# Minibinder variants against PqqD

The target was coenzyme PQQ synthesis protein D (PqqD) from Eubacteriales.

Target sequence: MESYKVKPGYVLREIAEEYLAVPVGTGGEIVILNPVSKLLWERMQAPQTLDELTAAVTDEYEIDPAEARNDILAFLTNLKNSNLLAE

Starting binder sequence: MPEVPAKSLEDEEDLEKFLELRKPIVEYLKKQGISLNNITIIGFEIKDGFLTLTGIYRIGNEEIPLDLEEILNQ

This is the structural model for those sequences.
Amino acid sequence: MESYKVKPGYVLREIAEEYLAVPVGTGGEIVILNPVSKLLWERMQAPQTLDELTAAVTDEYEIDPAEARNDILAFLTNLKNSNLLAE
Amino acid sequence: MPEVPAKSLEDEEDLEKFLELRKPIVEYLKKQGISLNNITIIGFEIKDGFLTLTGIYRIGNEEIPLDLEEILNQ
């Protein structure tokens, strides 16, 4: 079963009612998150499976688990394509 | 490319400058009918004490190539 973790070197900031993953240093890419993706980002500071991420979302939000799973898969694919997943 | 004085986006004051610098991009996307979604990735560089933006991506929808010089220099 595959697990997912975000790349190290980001600090999560909340400012002006937005959530931002800010890379440490003088250059890079800021990731702008919403409340659901912020929850996922926080969990993914450690390796997480799709099942664990789905449970985290359904514990916090009243959403169909199959819909949550599909949304999380899309999120993970986007992170992978943007080089934001750790090896 | 527009630039503003900044030292580190870990500093809240400088992060607010980043948010202000990106506003024309947000307004442009709204006018194009493009919905901001779960993830928007914005590239930045701080060089010689000045912050500039180097790129913008959208995640959750298609990545959209944007002409940052045109958008930011209006």
């Amino acid at each position: 079963m595959e697990s997912y973790k975000v790349k190290p070197g980001y600090v999560l900031r909340e400012i002006a009612e937005e959530y931002l993953a800010v890379p440490v240093g003088t250059g890079g890419e800021i990731v702008i998150l919403n409340p659901v993706s912020k929850l996922l980002w926080e969990r993914m500071q450690a390796p997480q499976t799709l099942d664990e991420l789905t449970a985290a979302v359904t514990d916090e939000y009243e959403i169909d688990p199959a819909e949550a799973r599909n949304d999380i898969l899309a999120f993970l694919t986007n992170l992978k394509n943007s080089n934001l997943l750790a090896e | 490319m527009p630039e503003v004085p900044a030292k580190s986006l870990e500093d809240e004051e400088d992060l607010e400058k980043f948010l202000e610098l990106r506003k024309p991009i947000v307004e442009y996307l709204k006018k194009q009918g493009i919905s901001l979604n779960n993830i928007t990735i914005i590239g930045f560089e701080i060089k010689d004490g000045f912050l500039t933006l180097t790129g913008i991506y959208r995640i959750g929808n298609e990545e959209i190539p944007l002409d940052l010089e045109e958008i930011l220099n209006q």

Every structure and binding effect described here was predicted by computation rather than measured.

1. Phe44Tyr/Ile46Ser was predicted to be damaging relative to the starting design, which served as the first reference. Both residues lay on the binder's first strand, where Phe44 had packed against target Pro23, Gly27, Gly28 and Ile30, and Ile46 against Thr26. Their backbones had hydrogen-bonded to target Gly28 and Thr26, respectively. The variant had no reliable bound pose. Added hydroxyls may have suited this patch poorly, but the two effects could not be separated.

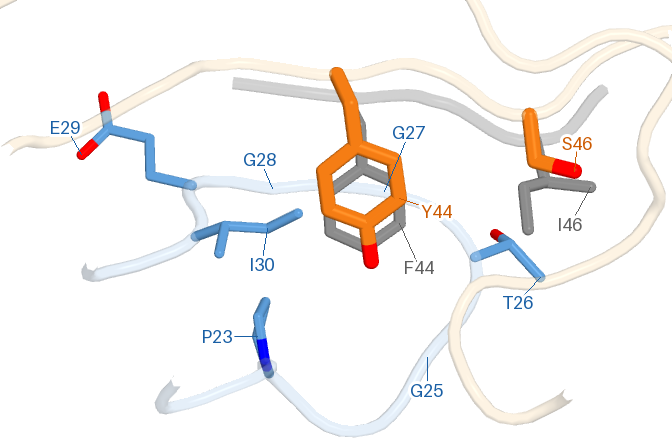
Phe44Tyr/Ile46Ser near target Pro23 and Gly25 to Ile30, with old side chains in gray, new ones in orange and target residues in blue. Throughout, dashed lines are the polar contacts of just the one model drawn; the discussion ignores those that don't recur across predictions.

2. Ile39Met, on the first strand, had a positive predicted effect and became the reference. Isoleucine had touched target Phe75 and Leu79. Methionine kept Leu79 and exchanged Phe75 for Val31, Leu33 and Asn78, while binder Thr40 stopped packing against target Ile32. The longer, flexible side chain probably fitted better into the hydrophobic space between the target's strand and helix.

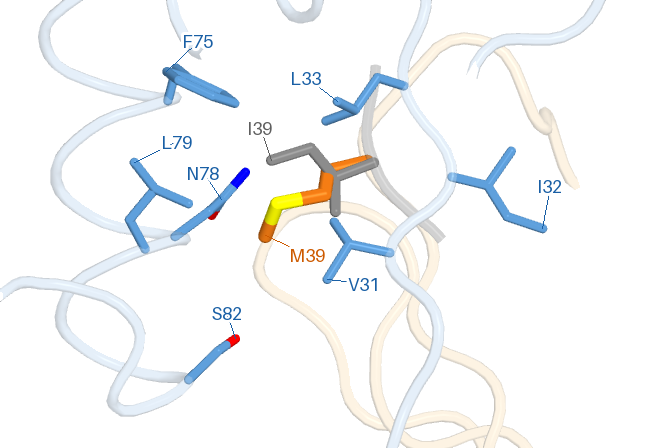
Ile39Met among target Val31, Leu33, Phe75, Asn78 and Leu79.

3. Phe44Tyr/Tyr57His was predicted to be severely damaging. The binder could no longer be placed on the target with confidence. Its Tyr57, on the third strand, had made no steady target contact, whereas Phe44 had lain against target Pro23, Gly27, Gly28 and Ile30. A second loss involving Tyr44 cast suspicion on the added hydroxyl, although His57 might have disturbed the binder's fold.

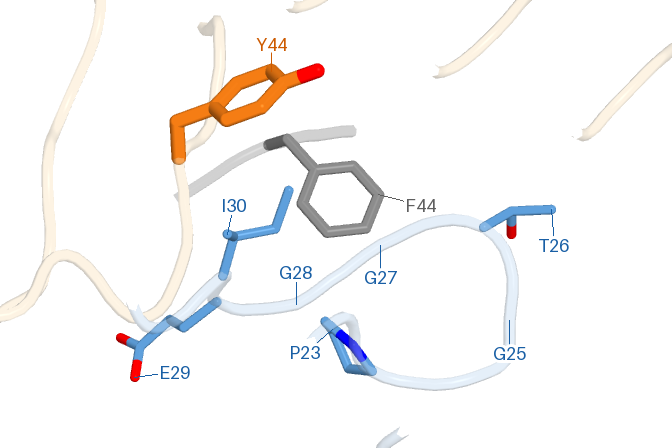
Phe44Tyr, overlaid on the earlier design's pose, near target Pro23, Gly27, Gly28 and Ile30.

4. Glu12Ala, in the first helix, was predicted to be tolerated, and the reference was kept. Glutamate had rested against target Ile15, which alanine only grazed. That contact seemed dispensable, perhaps because binder Leu15, Glu16 and Leu19 also covered the same target residue.

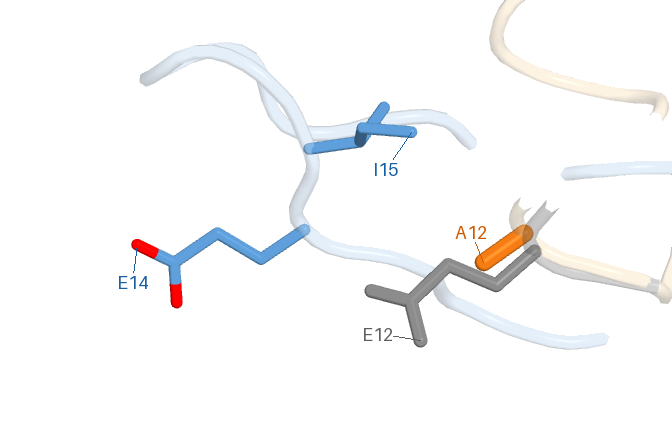
Glu12Ala beside target Glu14 and Ile15.

5. For Glu10Arg/Ile41Thr the predicted effect was neutral, and neither mutation was retained. In the loop before the first helix, Arg10 preserved the backbone hydrogen bond to target Arg13 and the contact with Val24 despite the charge reversal. On the first strand, Thr41 still touched target Glu29 and Val31 and added a hydrogen bond to Glu29. Binder Phe44 also reached target Thr26, but these additions brought no net benefit.

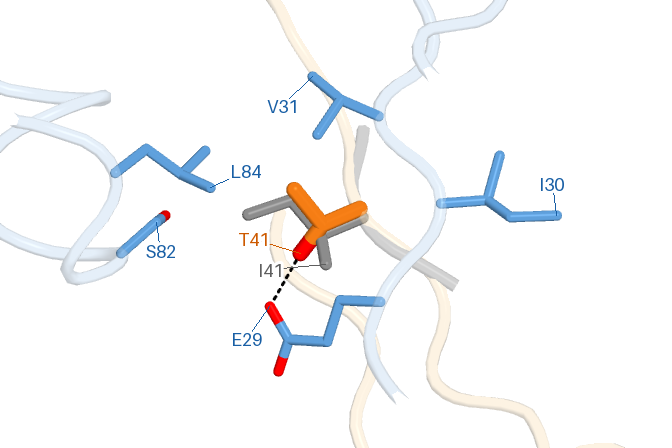
Ile41Thr near target Glu29, Val31, Ser82 and Leu84.

6. Phe44Val/Glu45Ser had a negative predicted effect. Val44 held the backbone hydrogen bond to target Gly28 and the contact with Ile30, but no longer packed against Pro23, Gly27 or Gly28. Binder residue 45 only skimmed target Thr26 and Gly27 in either form, and binder Leu9 moved from target Ile30 to Val22 and Pro23. Valine was probably too small to cover the surface beneath the ring.

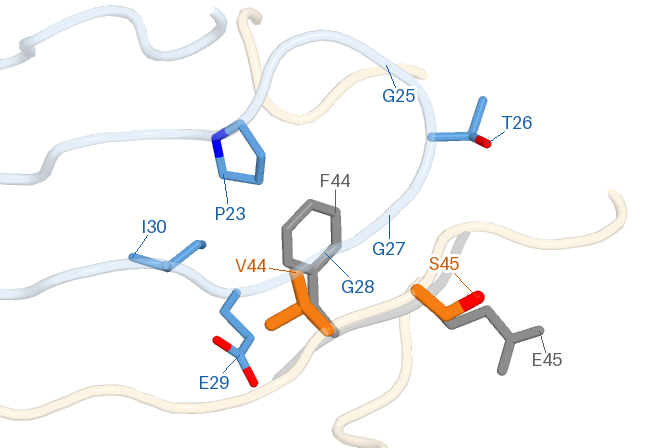
Phe44Val/Glu45Ser alongside target Pro23 and Gly25 to Ile30.

7. Leu19Ile/Thr40Met was predicted to be damaging. Ile19 touched target Ile15 as leucine had, while Met40 kept the backbone pairing with target Ile32 and gained packing against it. These contacts did not explain the loss. One possibility was that the beta-branched isoleucine suited the binder's first helix less well.

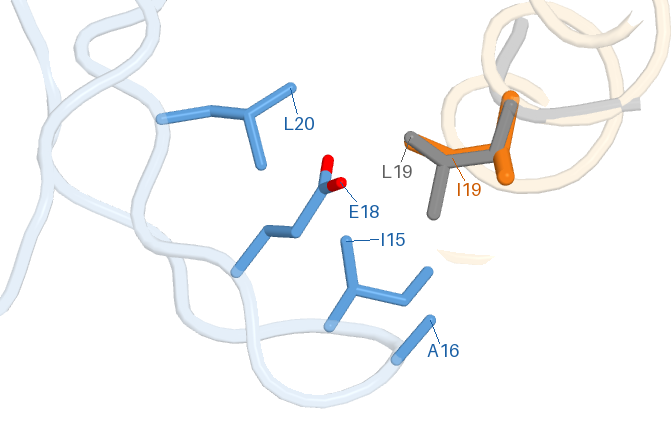
Leu19Ile near target Ile15, Ala16, Glu18 and Leu20.

8. Glu10Asn left predicted binding essentially unchanged and was not adopted. The shorter side chain lost contact with target Val24, but the backbone hydrogen bond to target Arg13 survived. Neither that packing nor the negative charge appeared necessary.

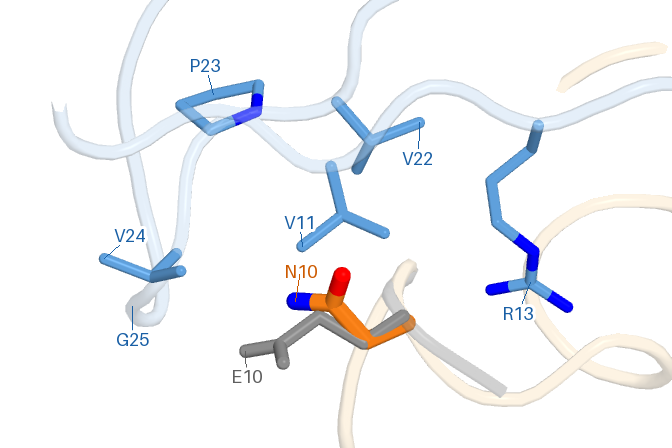
Glu10Asn near target Val11, Arg13 and Val22 to Gly25.

9. The predicted effect of Leu9Tyr/Ile41Val was strongly negative. Binder Leu9, in the N-terminal loop, had packed against target Ile30, and Ile41 against target Glu29 and Val31. No trustworthy model of the new complex emerged. Since the similarly small threonine had been tolerated at position 41 in variant 5, the bulky Tyr9 was the likelier cause.

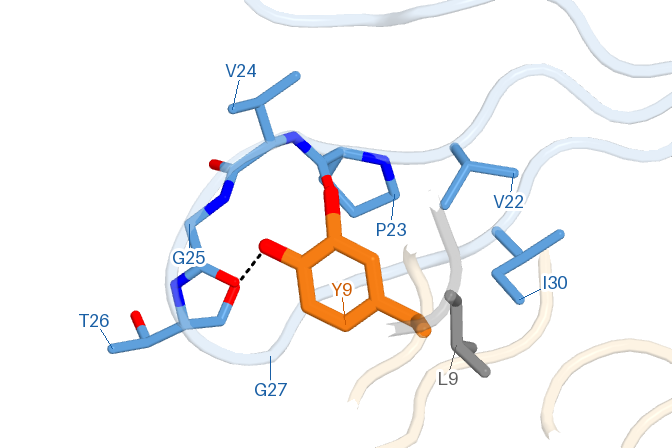
Leu9Tyr near target Val22 to Gly27 and Ile30.

10. Leu9Gln was predicted to be highly damaging. It replaced the hydrophobic partner of target Ile30 with a polar amide, and the binding pose became uncertain. Together with the preceding variant, this single mutation suggested that position 9 needed a nonpolar side chain of moderate size.

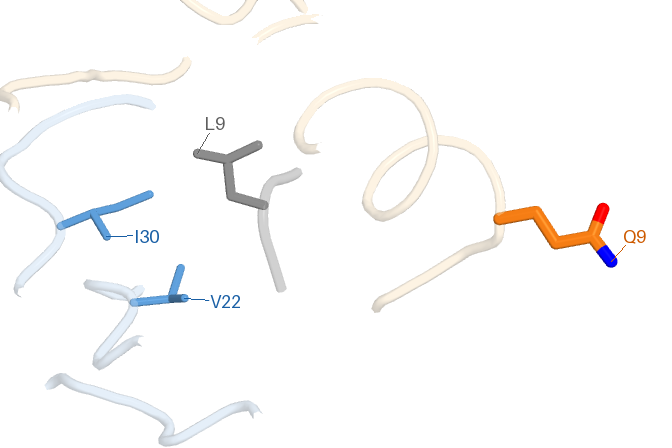
Leu9Gln, overlaid on the earlier design's pose, beside target Val22 and Ile30.

11. Thr40Asn/Leu72Phe was predicted to be advantageous, and both mutations joined Met39 in the reference. Asn40 retained the backbone pairing with target Ile32 and added packing against it, while binder Leu19 gained contact with target Leu20. Residue 72, in the binder's second helix, had no steady target contact before or after, though it might have acted through the fold. Neither mutation could be credited alone, particularly as Met40 had also touched Ile32 in an unfavorable variant.

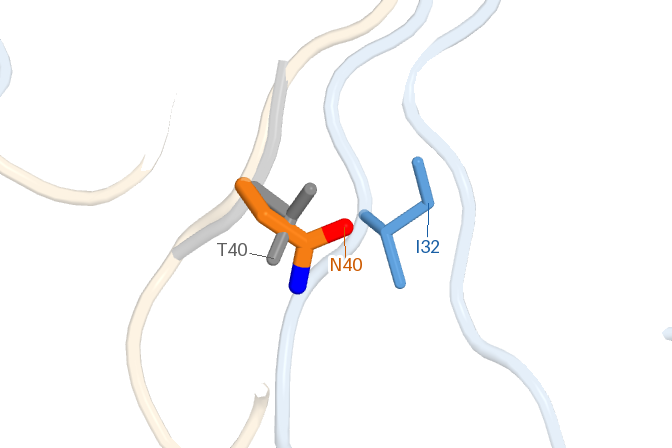
Thr40Asn beside target Ile32.

12. Thr52Ser, on the second strand, was predicted to be tolerated and was not carried forward. Neither residue engaged the target consistently. The contact between binder Leu19 and target Leu20 disappeared without evident cost, which suggested that it contributed little.

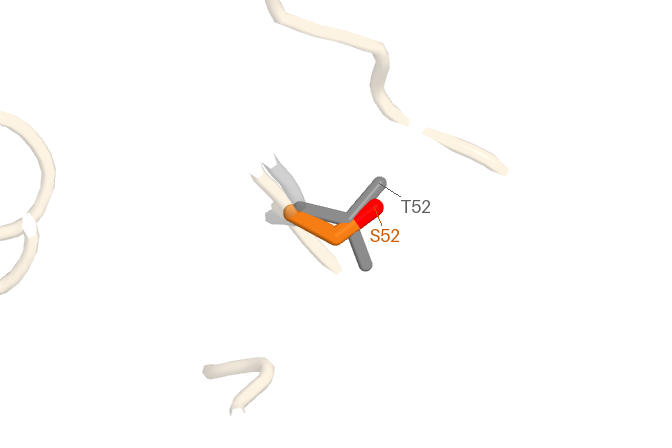
Thr52Ser, with no target residue near enough to be drawn.

13. Arg58Leu, on the third strand, had a large negative predicted effect. Arginine had formed a salt bridge with target Glu29, whereas leucine merely brushed target Ser82. The likely reason was the loss of that charge pair, which a shorter, nonpolar side chain could not replace.

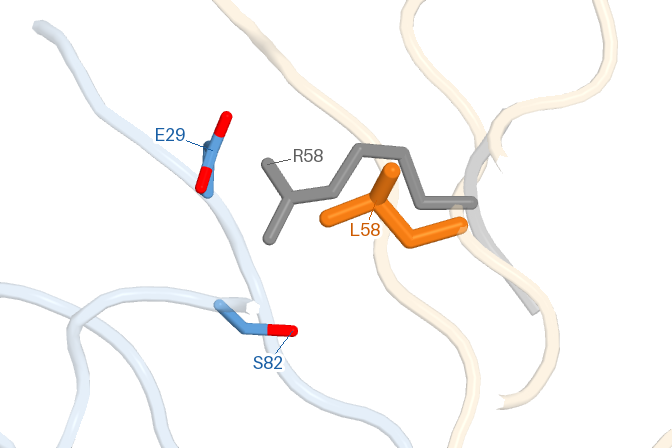
Arg58Leu near target Glu29 and Ser82.

14. Gly60Arg was predicted to be very damaging. The glycine had sat in a binder loop, in marginal contact with target Asn78, and the variant yielded no dependable pose. Arginine may have crowded the target helix, or the loop may have required a backbone conformation most accessible to glycine.

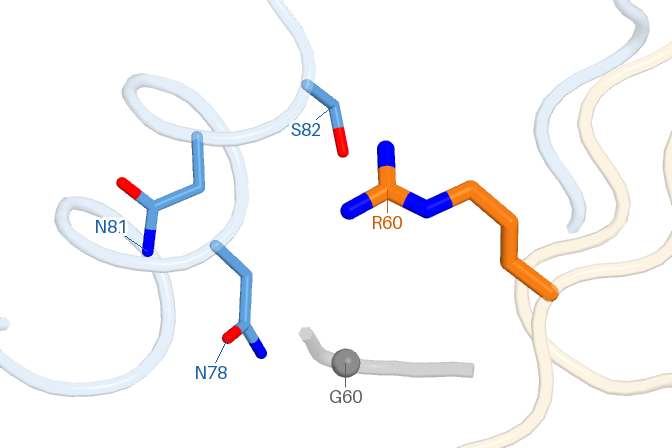
Gly60Arg, overlaid on the earlier design's pose, near target Asn78, Asn81 and Ser82.

15. With Glu10Gln/Asn38Tyr the predicted effect was positive, and the pair entered the reference. Gln10 kept the backbone hydrogen bond to target Arg13. It gave up glutamate's contacts with Val24 and Gly25, instead packing against Val11 and hydrogen-bonding to the backbone of Val22 and Pro23. An amide can donate hydrogen bonds to backbone carbonyls, which a carboxylate cannot. In the loop before the first strand, Asn38 had scarcely reached target Ile32. Tyr38 packed against target Asn34 and Ser37 and bonded to both through its backbone, while binder Asn37 lost its bond to Asn34. Either mutation could have supplied the gain.

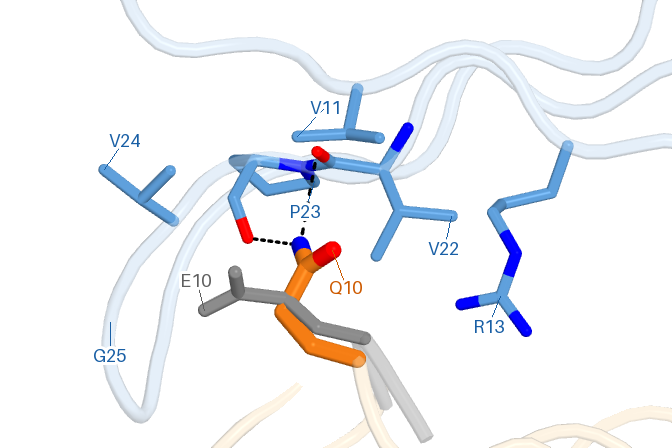
Glu10Gln among target Val11, Arg13 and Val22 to Gly25.

16. Phe18Tyr/Phe44Glu was predicted to be severely damaging. Tyr18, in the first helix, kept target Ile30 but lost Leu20. Glu44 touched Ile30 and hydrogen-bonded to its backbone, but lost the pairing with target Gly28 and the packing against Pro23 and Thr26 to Gly28. Binder Gln10 also let go of target Val11 and Val22, and the salt bridge from binder Arg22 to target Glu18 broke. A charge in place of the ring plausibly unsettled the wider interface, although Tyr18 may have contributed.

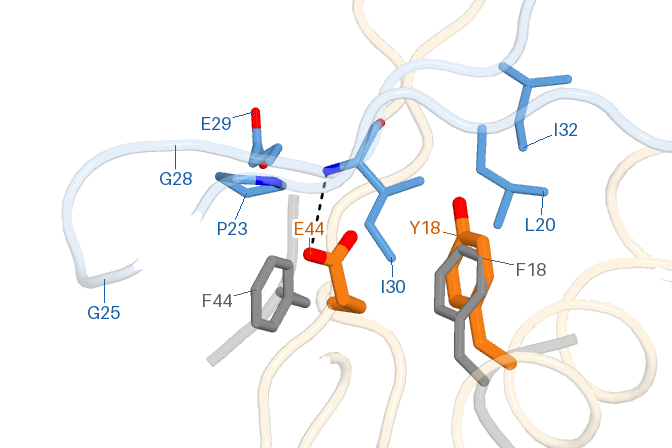
Phe18Tyr/Phe44Glu near target Leu20, Pro23, Gly28, Ile30 and Ile32.

17. Pro2Phe, near the binder's N terminus, had a negative predicted effect. Neither side chain made a lasting target contact. Elsewhere, binder Tyr38 lost its backbone hydrogen bonds to target Asn34 and Ser37, and binder Asn37 regained its bond to Asn34. That shift might have accounted for the loss, but its link to position 2 was unclear.

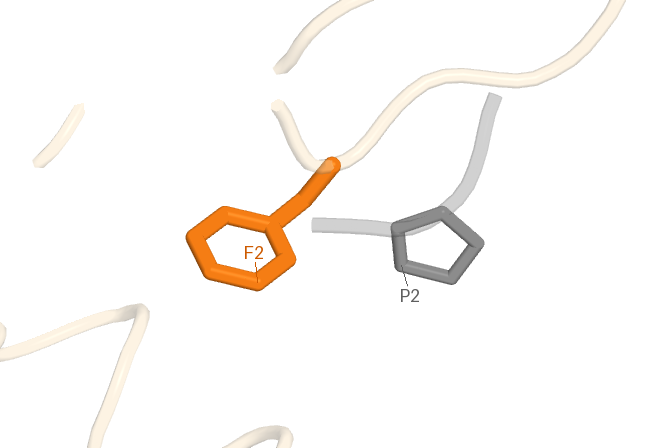
Pro2Phe, with the old binder overlaid on the new pose and no target residue near enough to be drawn.

18. For Asn40Lys/Phe44Met the predicted effect was sharply negative. Binder Asn40 had paired with target Ile32 and Phe44 with target Gly28, each adding packing, but the variant could not be positioned reliably. Hydrophobicity without a flat ring may have been insufficient at position 44, though the new charge at position 40 could also have been responsible.

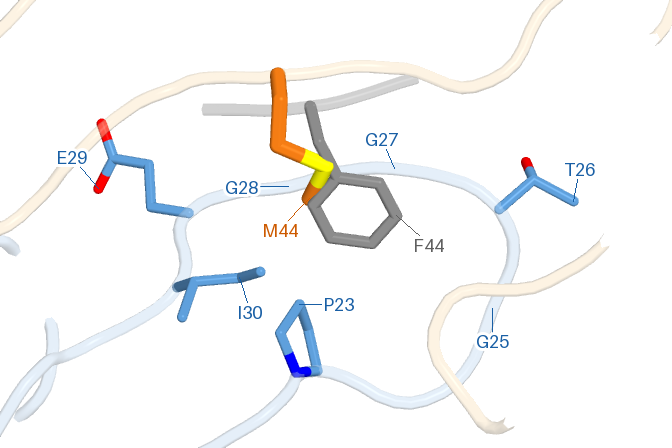
Phe44Met near target Pro23 and Gly25 to Ile30.

19. Phe18Trp/Tyr38Trp was predicted to be strongly damaging. Trp18 kept target Leu20 and Ile30 and added Ile32, and binder Leu15 gained target Leu20. Trp38 preserved the backbone hydrogen bonds to target Asn34 and Ser37, but its packing moved from those residues to Asp71, Ala74 and Phe75. The contacts offered no clear explanation, although the larger rings may have strained the fit.

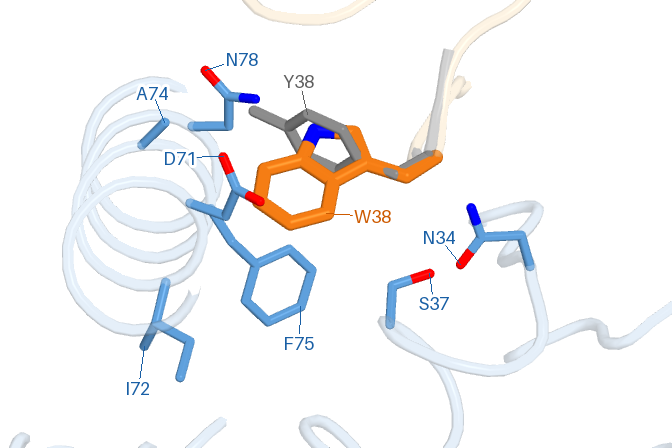
Tyr38Trp among target Asn34, Ser37, Asp71, Ala74 and Phe75.

The best design overall was variant 15, which carried Glu10Gln/Asn38Tyr/Ile39Met/Thr40Asn/Leu72Phe. It was predicted to bind far better than the starting design, and its interface was modelled with confidence.

Final binder sequence: MPEVPAKSLQDEEDLEKFLELRKPIVEYLKKQGISLNYMNIIGFEIKDGFLTLTGIYRIGNEEIPLDLEEIFNQ

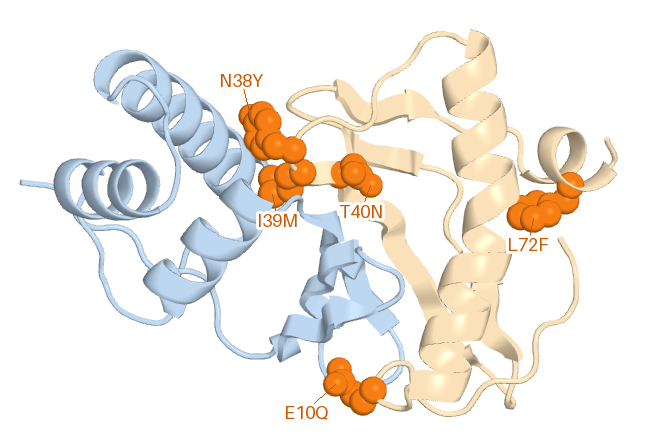
The final complex, with the target in pale blue, the binder in pale orange and the side chains that differ from the start as orange spheres.

The predictions favored a binder whose first strand paired with the target backbone, joining binder residues 40, 42, 44 and 46 to target Ile32, Ile30, Gly28 and Thr26. Single mutations supported a flexible hydrophobic methionine at binder position 39, between the target's strand and helix, along with leucine at 9 against target Ile30, arginine at 58 opposite target Glu29, and glycine at 60. Phenylalanine appeared to be preferred at 44, over target Pro23 and Thr26 to Gly28. Every variant that replaced it fared worse, although each carried a second mutation.

Gln10 with Tyr38, and Asn40 with Phe72, were favored as pairs, and binder positions 10, 12 and 52 tolerated the other substitutions tried. The best design also kept Leu15, Phe18 and Leu19 of its first helix against the hydrophobic surface formed by target Ile15, Leu20, Val22 and Ile30, with binder Arg22 paired to target Glu18. The predictions argued against polar side chains at binder positions 9 and 44, loss of the positive charge at 58, a large residue at 60, phenylalanine at 2, and tryptophans together at 18 and 38, even though those rings reached more of the target.